The target is the N6 adenine-specific DNA methyltransferase N-terminal domain-containing protein from Heyndrickxia.

Target sequence: MSISLEQLLSKCKEIMHGKHLFIVQDLLVLKIINDLFEKERREIRKDFLVRGICSKEVDGLIEEPEYFKGFYIPQSARWHNLTRLQKEASLDIYHALNDIVEKNDIDIPLFNTKRLSIPSGQSLRLVKLIDFYNFSPENIKEMYRIIHNWSQENEISSNSLMLLQA

Starting minibinder sequence: MRRTPAELVEEARRALRAAPDRKEVIKIFFAIYRALKEYPDEPATEEAFQELLRLFREAKARAERRERRRR

Predicted structure:
Amino acid sequence: MSISLEQLLSKCKEIMHGKHLFIVQDLLVLKIINDLFEKERREIRKDFLVRGICSKEVDGLIEEPEYFKGFYIPQSARWHNLTRLQKEASLDIYHALNDIVEKNDIDIPLFNTKRLSIPSGQSLRLVKLIDFYNFSPENIKEMYRIIHNWSQENEISSNSLMLLQA
Amino acid sequence: MRRTPAELVEEARRALRAAPDRKEVIKIFFAIYRALKEYPDEPATEEAFQELLRLFREAKARAERRERRRR
């Protein structure tokens, strides 16, 4: 990693001019969940291929919700699809988080910020900065603690961090 | 209370035969697959995994045929 999570948070706050910081938290939650999900998919895919399962069968199996230990991430909430849409339309963070909650039958009351409009330049810079950061499962507790403390310091009311505790 | 790899596969065989649909077949497969992953990488474990795959493919095919007939 080229920068610490604390440095990433500071840069994100600077991009937002200290405003609407729940967006930073929500995007980080989506990115973290995505990275954990994709890591699990890659590990299972690798194991199946080594055991002689053909790639077509493997690719079908890793799309089944039943094989994931962690959260299943519906296509609409996957980071790559969200970042692709950011270039052409407003990023719908609430919709993506809500899709994850509904698909996994999670009882977390999410903060409703639907259709919050932010300048496309800020959105693009945030996404590009966060996209370069790679999250790993080895540091989940430490990452949660850092983000939680930052969230408290900035009086963020979004409940999205509860997804990382699950 | 640790079952052998062969005992896990026998559990899988019985559960897969009773599985009512494709989703349950997949759930059973991954439950046993994950249990086997906790075992040492030994010939008995690898044999169990290969037998599990064979059982899974058969059960999946049966479930898919059943779904076609119901439609």

All structures and effects described here come from comparing computed models of the interface, and none has been measured.

What does Lys27Arg do to the starting binder, whose Lys27, in helix 2, rests against target Glu66?

Result: Predicted binding is essentially unchanged, and the starting design remains the parent, the design on which mutants are built. Arginine touches the same glutamate, so one long, positive side chain seems to serve as well as the other.

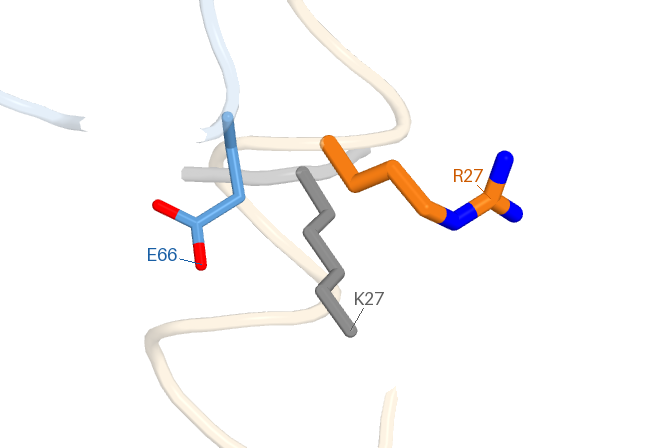
Lys27Arg beside target Glu66, with the old side chain in gray, the new one in orange and target residues in blue. The close-ups each come from a single predicted structure, whose polar contacts are dashed; the text follows the consensus of the predictions, so the two can differ.

Binder Tyr33, also in helix 2, hydrogen-bonds to target Asp47 and packs against target Phe48. How does Tyr33Ala fare?

Result: The mutant ranks lower and is dropped. It cannot be placed on the target with confidence, probably because alanine offers neither a hydroxyl for the aspartate nor a ring for the phenylalanine.

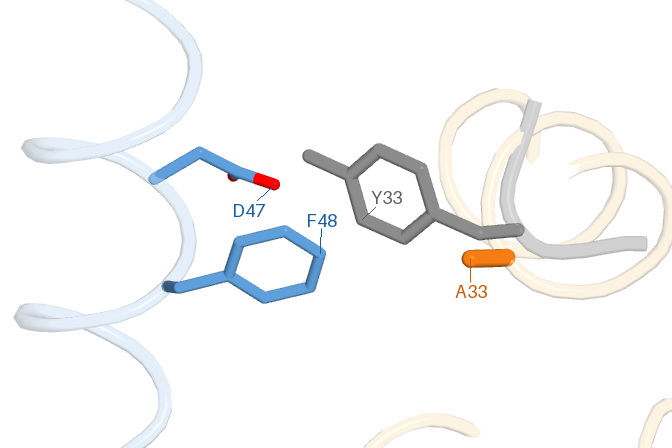
Tyr33Ala with target Asp47 and Phe48.

What about Phe29Tyr, which adds a hydroxyl to another helix 2 ring lying against target Phe48?

Result: This is expected to be a weaker binder, and Phe29 stays. No reliable pose emerges. One possible reason is that the hydroxyl enters a greasy space with little room or no hydrogen-bond partner.

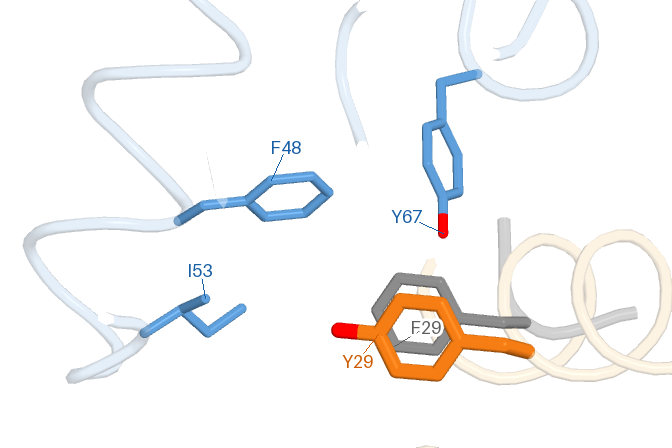
Phe29Tyr with target Phe48, Ile53 and Tyr67.

Binder Phe30 in helix 2 contacts target Phe48 and Tyr67, while binder Phe49 in helix 3 lies along target Arg51. What follows from Phe30Ser + Phe49Met?

Result: Predicted binding is reduced and the placement becomes uncertain, so neither mutation is kept. Losing both rings plausibly strips away nonpolar packing, though their separate effects cannot be told apart.

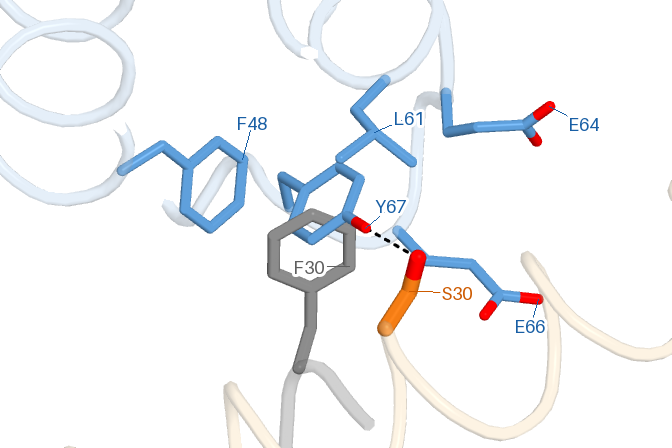
Phe30Ser with target Phe48, Leu61, Glu64, Glu66 and Tyr67.

Binder Thr45, in helix 3, has no consistent contact with the target. How does Thr45Gly compare?

Result: It ranks far higher and becomes the parent. Gly45 makes no steady contact either, but binder Phe49, a turn along the helix, now reaches target Ile53. Removing the branched side chain may let helix 3 settle differently, although the contacts hardly explain so large a gain.

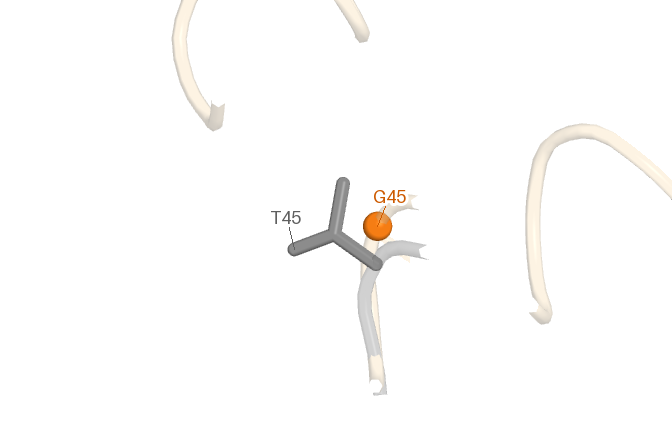
Thr45Gly, with no target residue near enough to draw.

What happens with Arg22Glu + Gly45Lys, given that binder Arg22 in helix 2 forms a salt bridge with target Glu64 and Gly45 sits clear of the target?

Result: The mutant is far inferior by the score, has no dependable pose and is discarded. Glu22 would turn an attraction into a repulsion, and Lys45 may undo whatever glycine allowed. Either or both could be responsible.

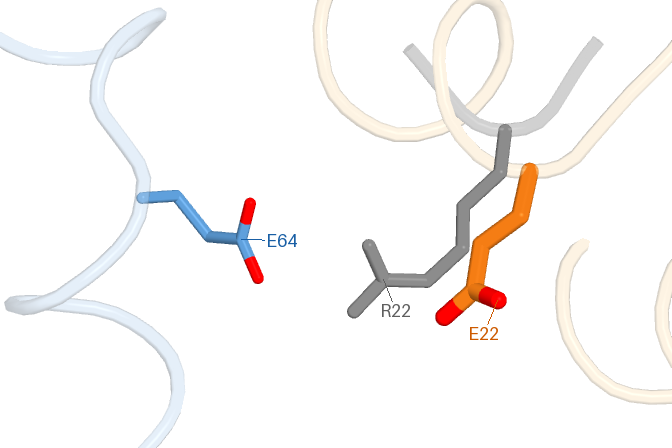
Arg22Glu with target Glu64.

In the current parent, binder Phe30 touches target Phe48, Leu61 and Tyr67. What is the effect of Phe30Met?

Result: Predicted binding is improved, and Met30 is carried forward. Methionine retains Phe48 and Tyr67 but gives up Leu61. Binder Ile26 and Phe56 now meet target Tyr67, while Ile26 leaves target Glu64 and binder Phe49 loses target Phe48 and Ile53. A flexible side chain that is still hydrophobic may let its neighbors close around Tyr67.

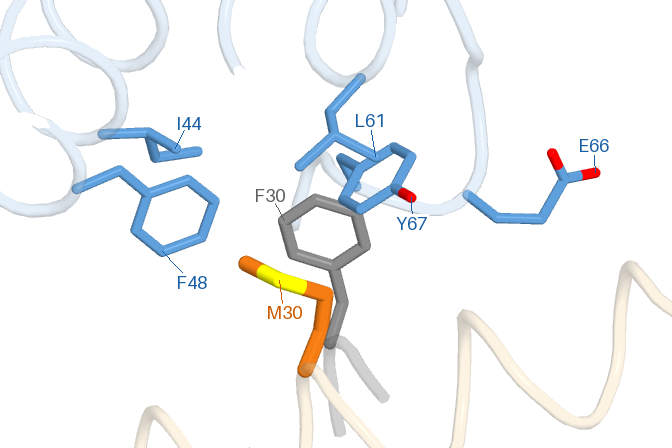
Phe30Met with target Ile44, Phe48, Leu61, Glu66 and Tyr67.

Binder Tyr39 lies in a loop without steady target contact, and binder Glu46 in helix 3 makes a salt bridge to target Arg51. Where does Tyr39His + Glu46Gln rank?

Result: It ranks higher, and both mutations pass into the new parent. His39 stays off the target, while Gln46 packs against Arg51 without the charge pairing. Binder Tyr33 also reaches Arg51, and binder Phe49 regains target Ile53. This packing may outweigh the lost salt bridge, but neither mutation can be credited alone.

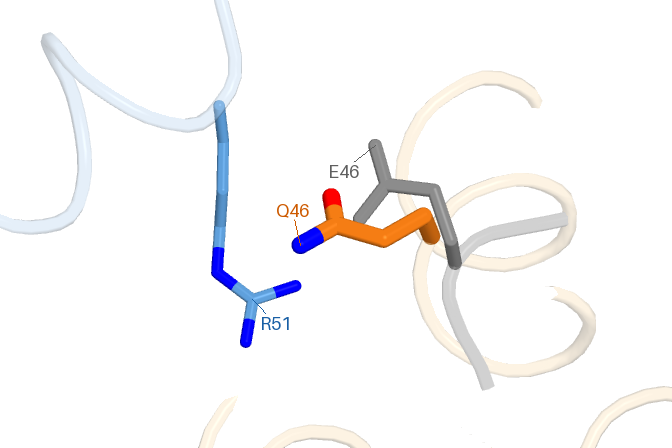
Glu46Gln with target Arg51.

Does Arg71Gln matter, at the binder's last residue, which has no regular partner on the target?

Result: Predicted binding stays about the same, and the parent is retained. Glutamine finds no partner either, as might be expected of a tail away from the interface.

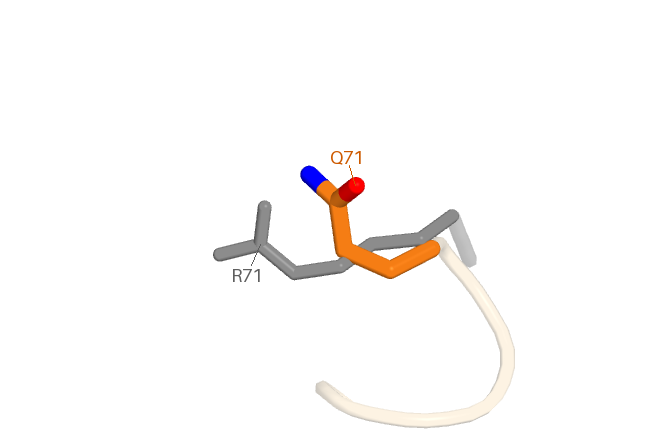
Arg71Gln, with no target residue within drawing range.

How does the binder respond to Lys27Arg + Ala31Ser in helix 2, where Lys27 leans on target Glu66 and Ala31 has no lasting contact?

Result: The mutant ranks level with the parent and is not adopted. Arg27 adds a salt bridge to Glu66, Ser31 stays out of contact, and binder Phe29 loses its packing with target Tyr67. These changes may offset each other, or each may matter little.

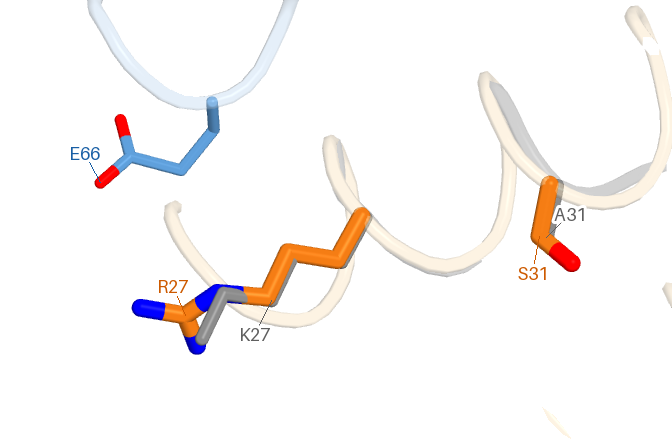
Lys27Arg + Ala31Ser with target Glu66.

And what of Lys27Arg alone in this parent, with the lysine still lying against target Glu66?

Result: Again predicted binding is about unchanged, so lysine stays. The salt bridge to Glu66 forms here too, suggesting that it adds little, perhaps because water competes for both charges.

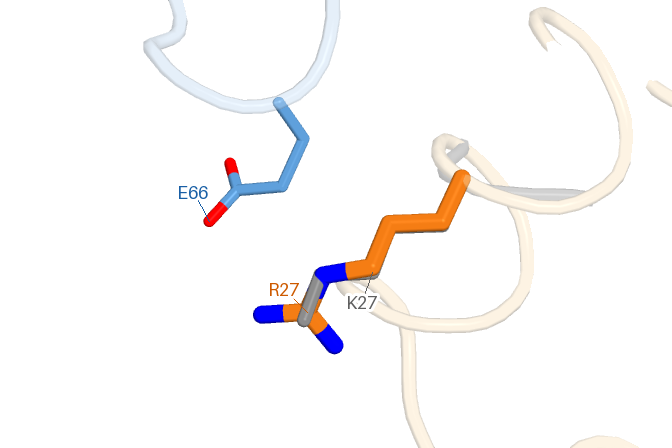
Lys27Arg with target Glu66.

Binder Met30 sits against target Phe48 and Tyr67. What does Met30Phe do now that positions 39 and 46 have changed?

Result: It is expected to be a much weaker binder, and methionine is kept. The ring touches the same target residues, and binder Phe49 regains target Phe48. However, binder Ile26 and Phe29 lose target Tyr67, and binder Tyr33 loses target Arg51. In line with the earlier swap, the rigid ring appears to hinder the packing around it.

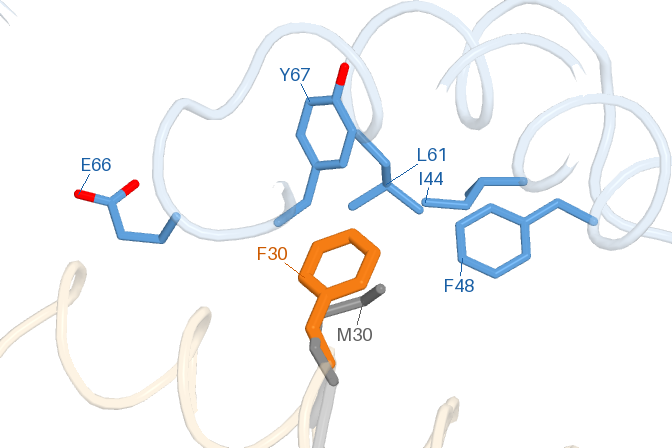
Met30Phe with target Ile44, Phe48, Leu61, Glu66 and Tyr67.

What comes of Glu24Arg, a charge reversal at a helix 2 position with no stable target contact?

Result: The ranking hardly moves, and the parent stands. Arg24 does not engage the target either, which probably explains why its charge makes so little difference.

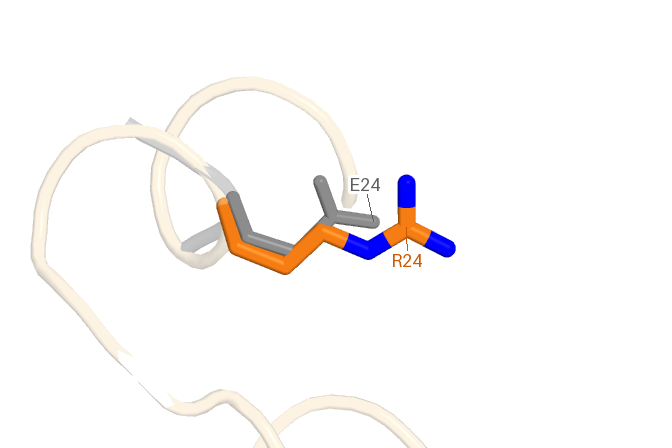
Glu24Arg, with no target residue close enough to show.

Next door, binder Lys23 packs against target Glu66. How does Lys23Trp perform?

Result: Predicted binding is sharply reduced, and the mutation is rejected. Tryptophan still touches Glu66, so lost contact is not the explanation. A bulky, neutral ring is likely a poorer match for this acidic patch than a slender, positive lysine.

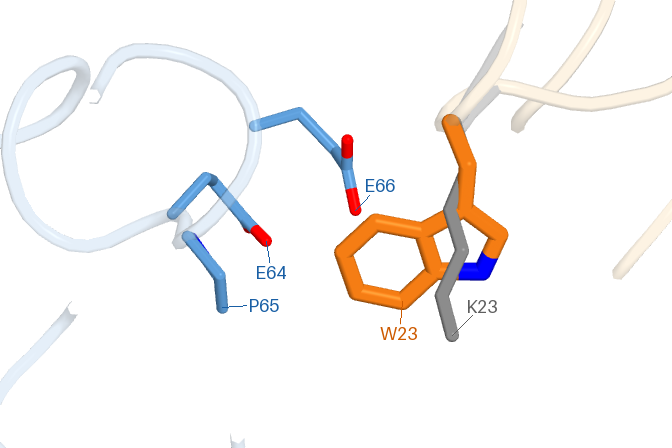
Lys23Trp with target Glu64, Pro65 and Glu66.

Binder Ile26 in helix 2 lies against target Glu66 and Tyr67. What does Ile26Arg bring?

Result: The mutant is inferior by the score, so Ile26 remains. Arginine keeps those contacts and forms salt bridges with target Glu64 and Glu66, and binder Gln46 gains a hydrogen bond to the backbone of target Arg51. Yet binder Arg22 loses its bridge to Glu64, and binder Phe29 loses target Tyr67. The new arginine seems to compete with Arg22 and disturb the nonpolar packing.

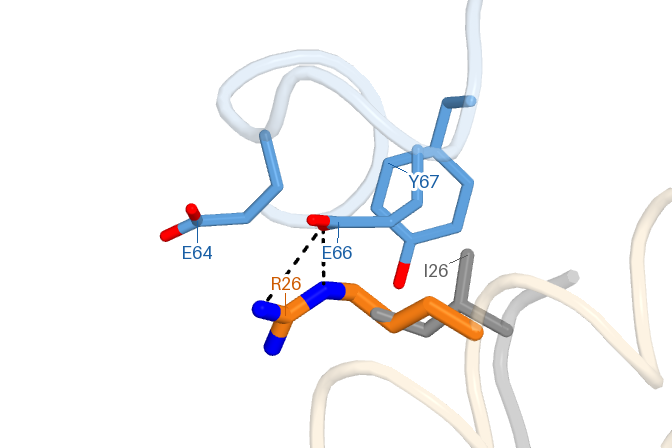
Ile26Arg with target Glu64, Glu66 and Tyr67.

Binder Phe49 in helix 3 spans target Arg51 and Ile53. What is the outcome of Phe49Ala?

Result: It ranks far lower, gives no trustworthy pose and is set aside. A methyl group presumably cannot replace a ring that covers both the arginine and the isoleucine.

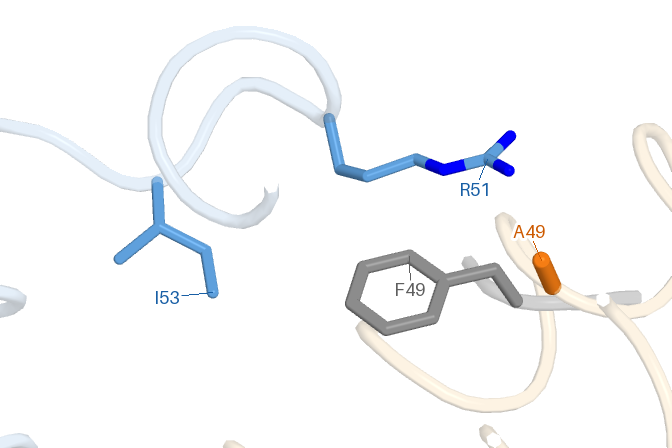
Phe49Ala with target Arg51 and Ile53.

The best design therefore carries Phe30Met + Tyr39His + Thr45Gly + Glu46Gln. It ranks far higher than the start, and its interface is predicted with confidence.

Final sequence: MRRTPAELVEEARRALRAAPDRKEVIKIFMAIYRALKEHPDEPAGQEAFQELLRLFREAKARAERRERRRR

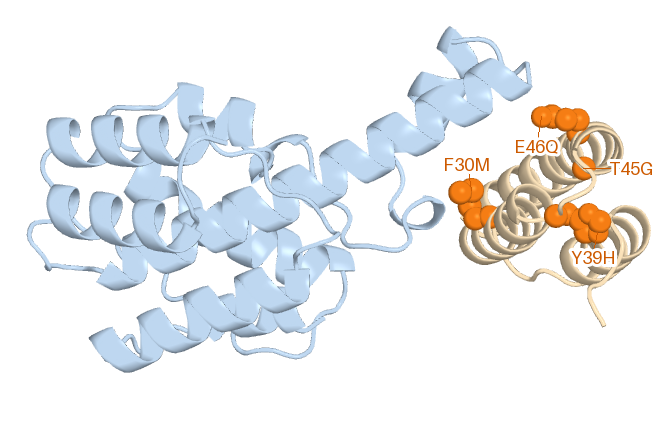
The final complex, with the target in pale blue, the binder in pale orange and side chains that differ from the start as orange spheres.

What, then, does this target want from a binder? The predictions favor a hydrophobic center over target Phe48 and Tyr67, built from binder Ile26, Phe29 and a flexible Met30, with Tyr33 adding a ring and a hydrogen bond to target Asp47. In helix 3 they favor an aromatic Phe49 against target Arg51 and Ile53, and glycine at 45. Neutral Gln46 is supported only in combination with His39.

Around this center, the models favor positive side chains facing target Glu64 and Glu66: binder Arg22, Lys23 and either lysine or arginine at 27. Other modelled contacts were never tested by mutation: binder Arg34 with target Glu40 and the Tyr67 backbone, Gln50 with the target's Arg51 backbone, Leu53 with target Ile53, Phe56 with target Tyr67, and Arg57 with target Glu57.

The predictions argue against alanine at binder position 33 or 49, tyrosine at 29, phenylalanine at 30, tryptophan at 23 and arginine at 26, as well as the pairs Ser30 with Met49 and Glu22 with Lys45. Extra salt bridges bring no predicted advantage in these mutants, while preserving the packing around target Tyr67 and Arg51 appears to matter more.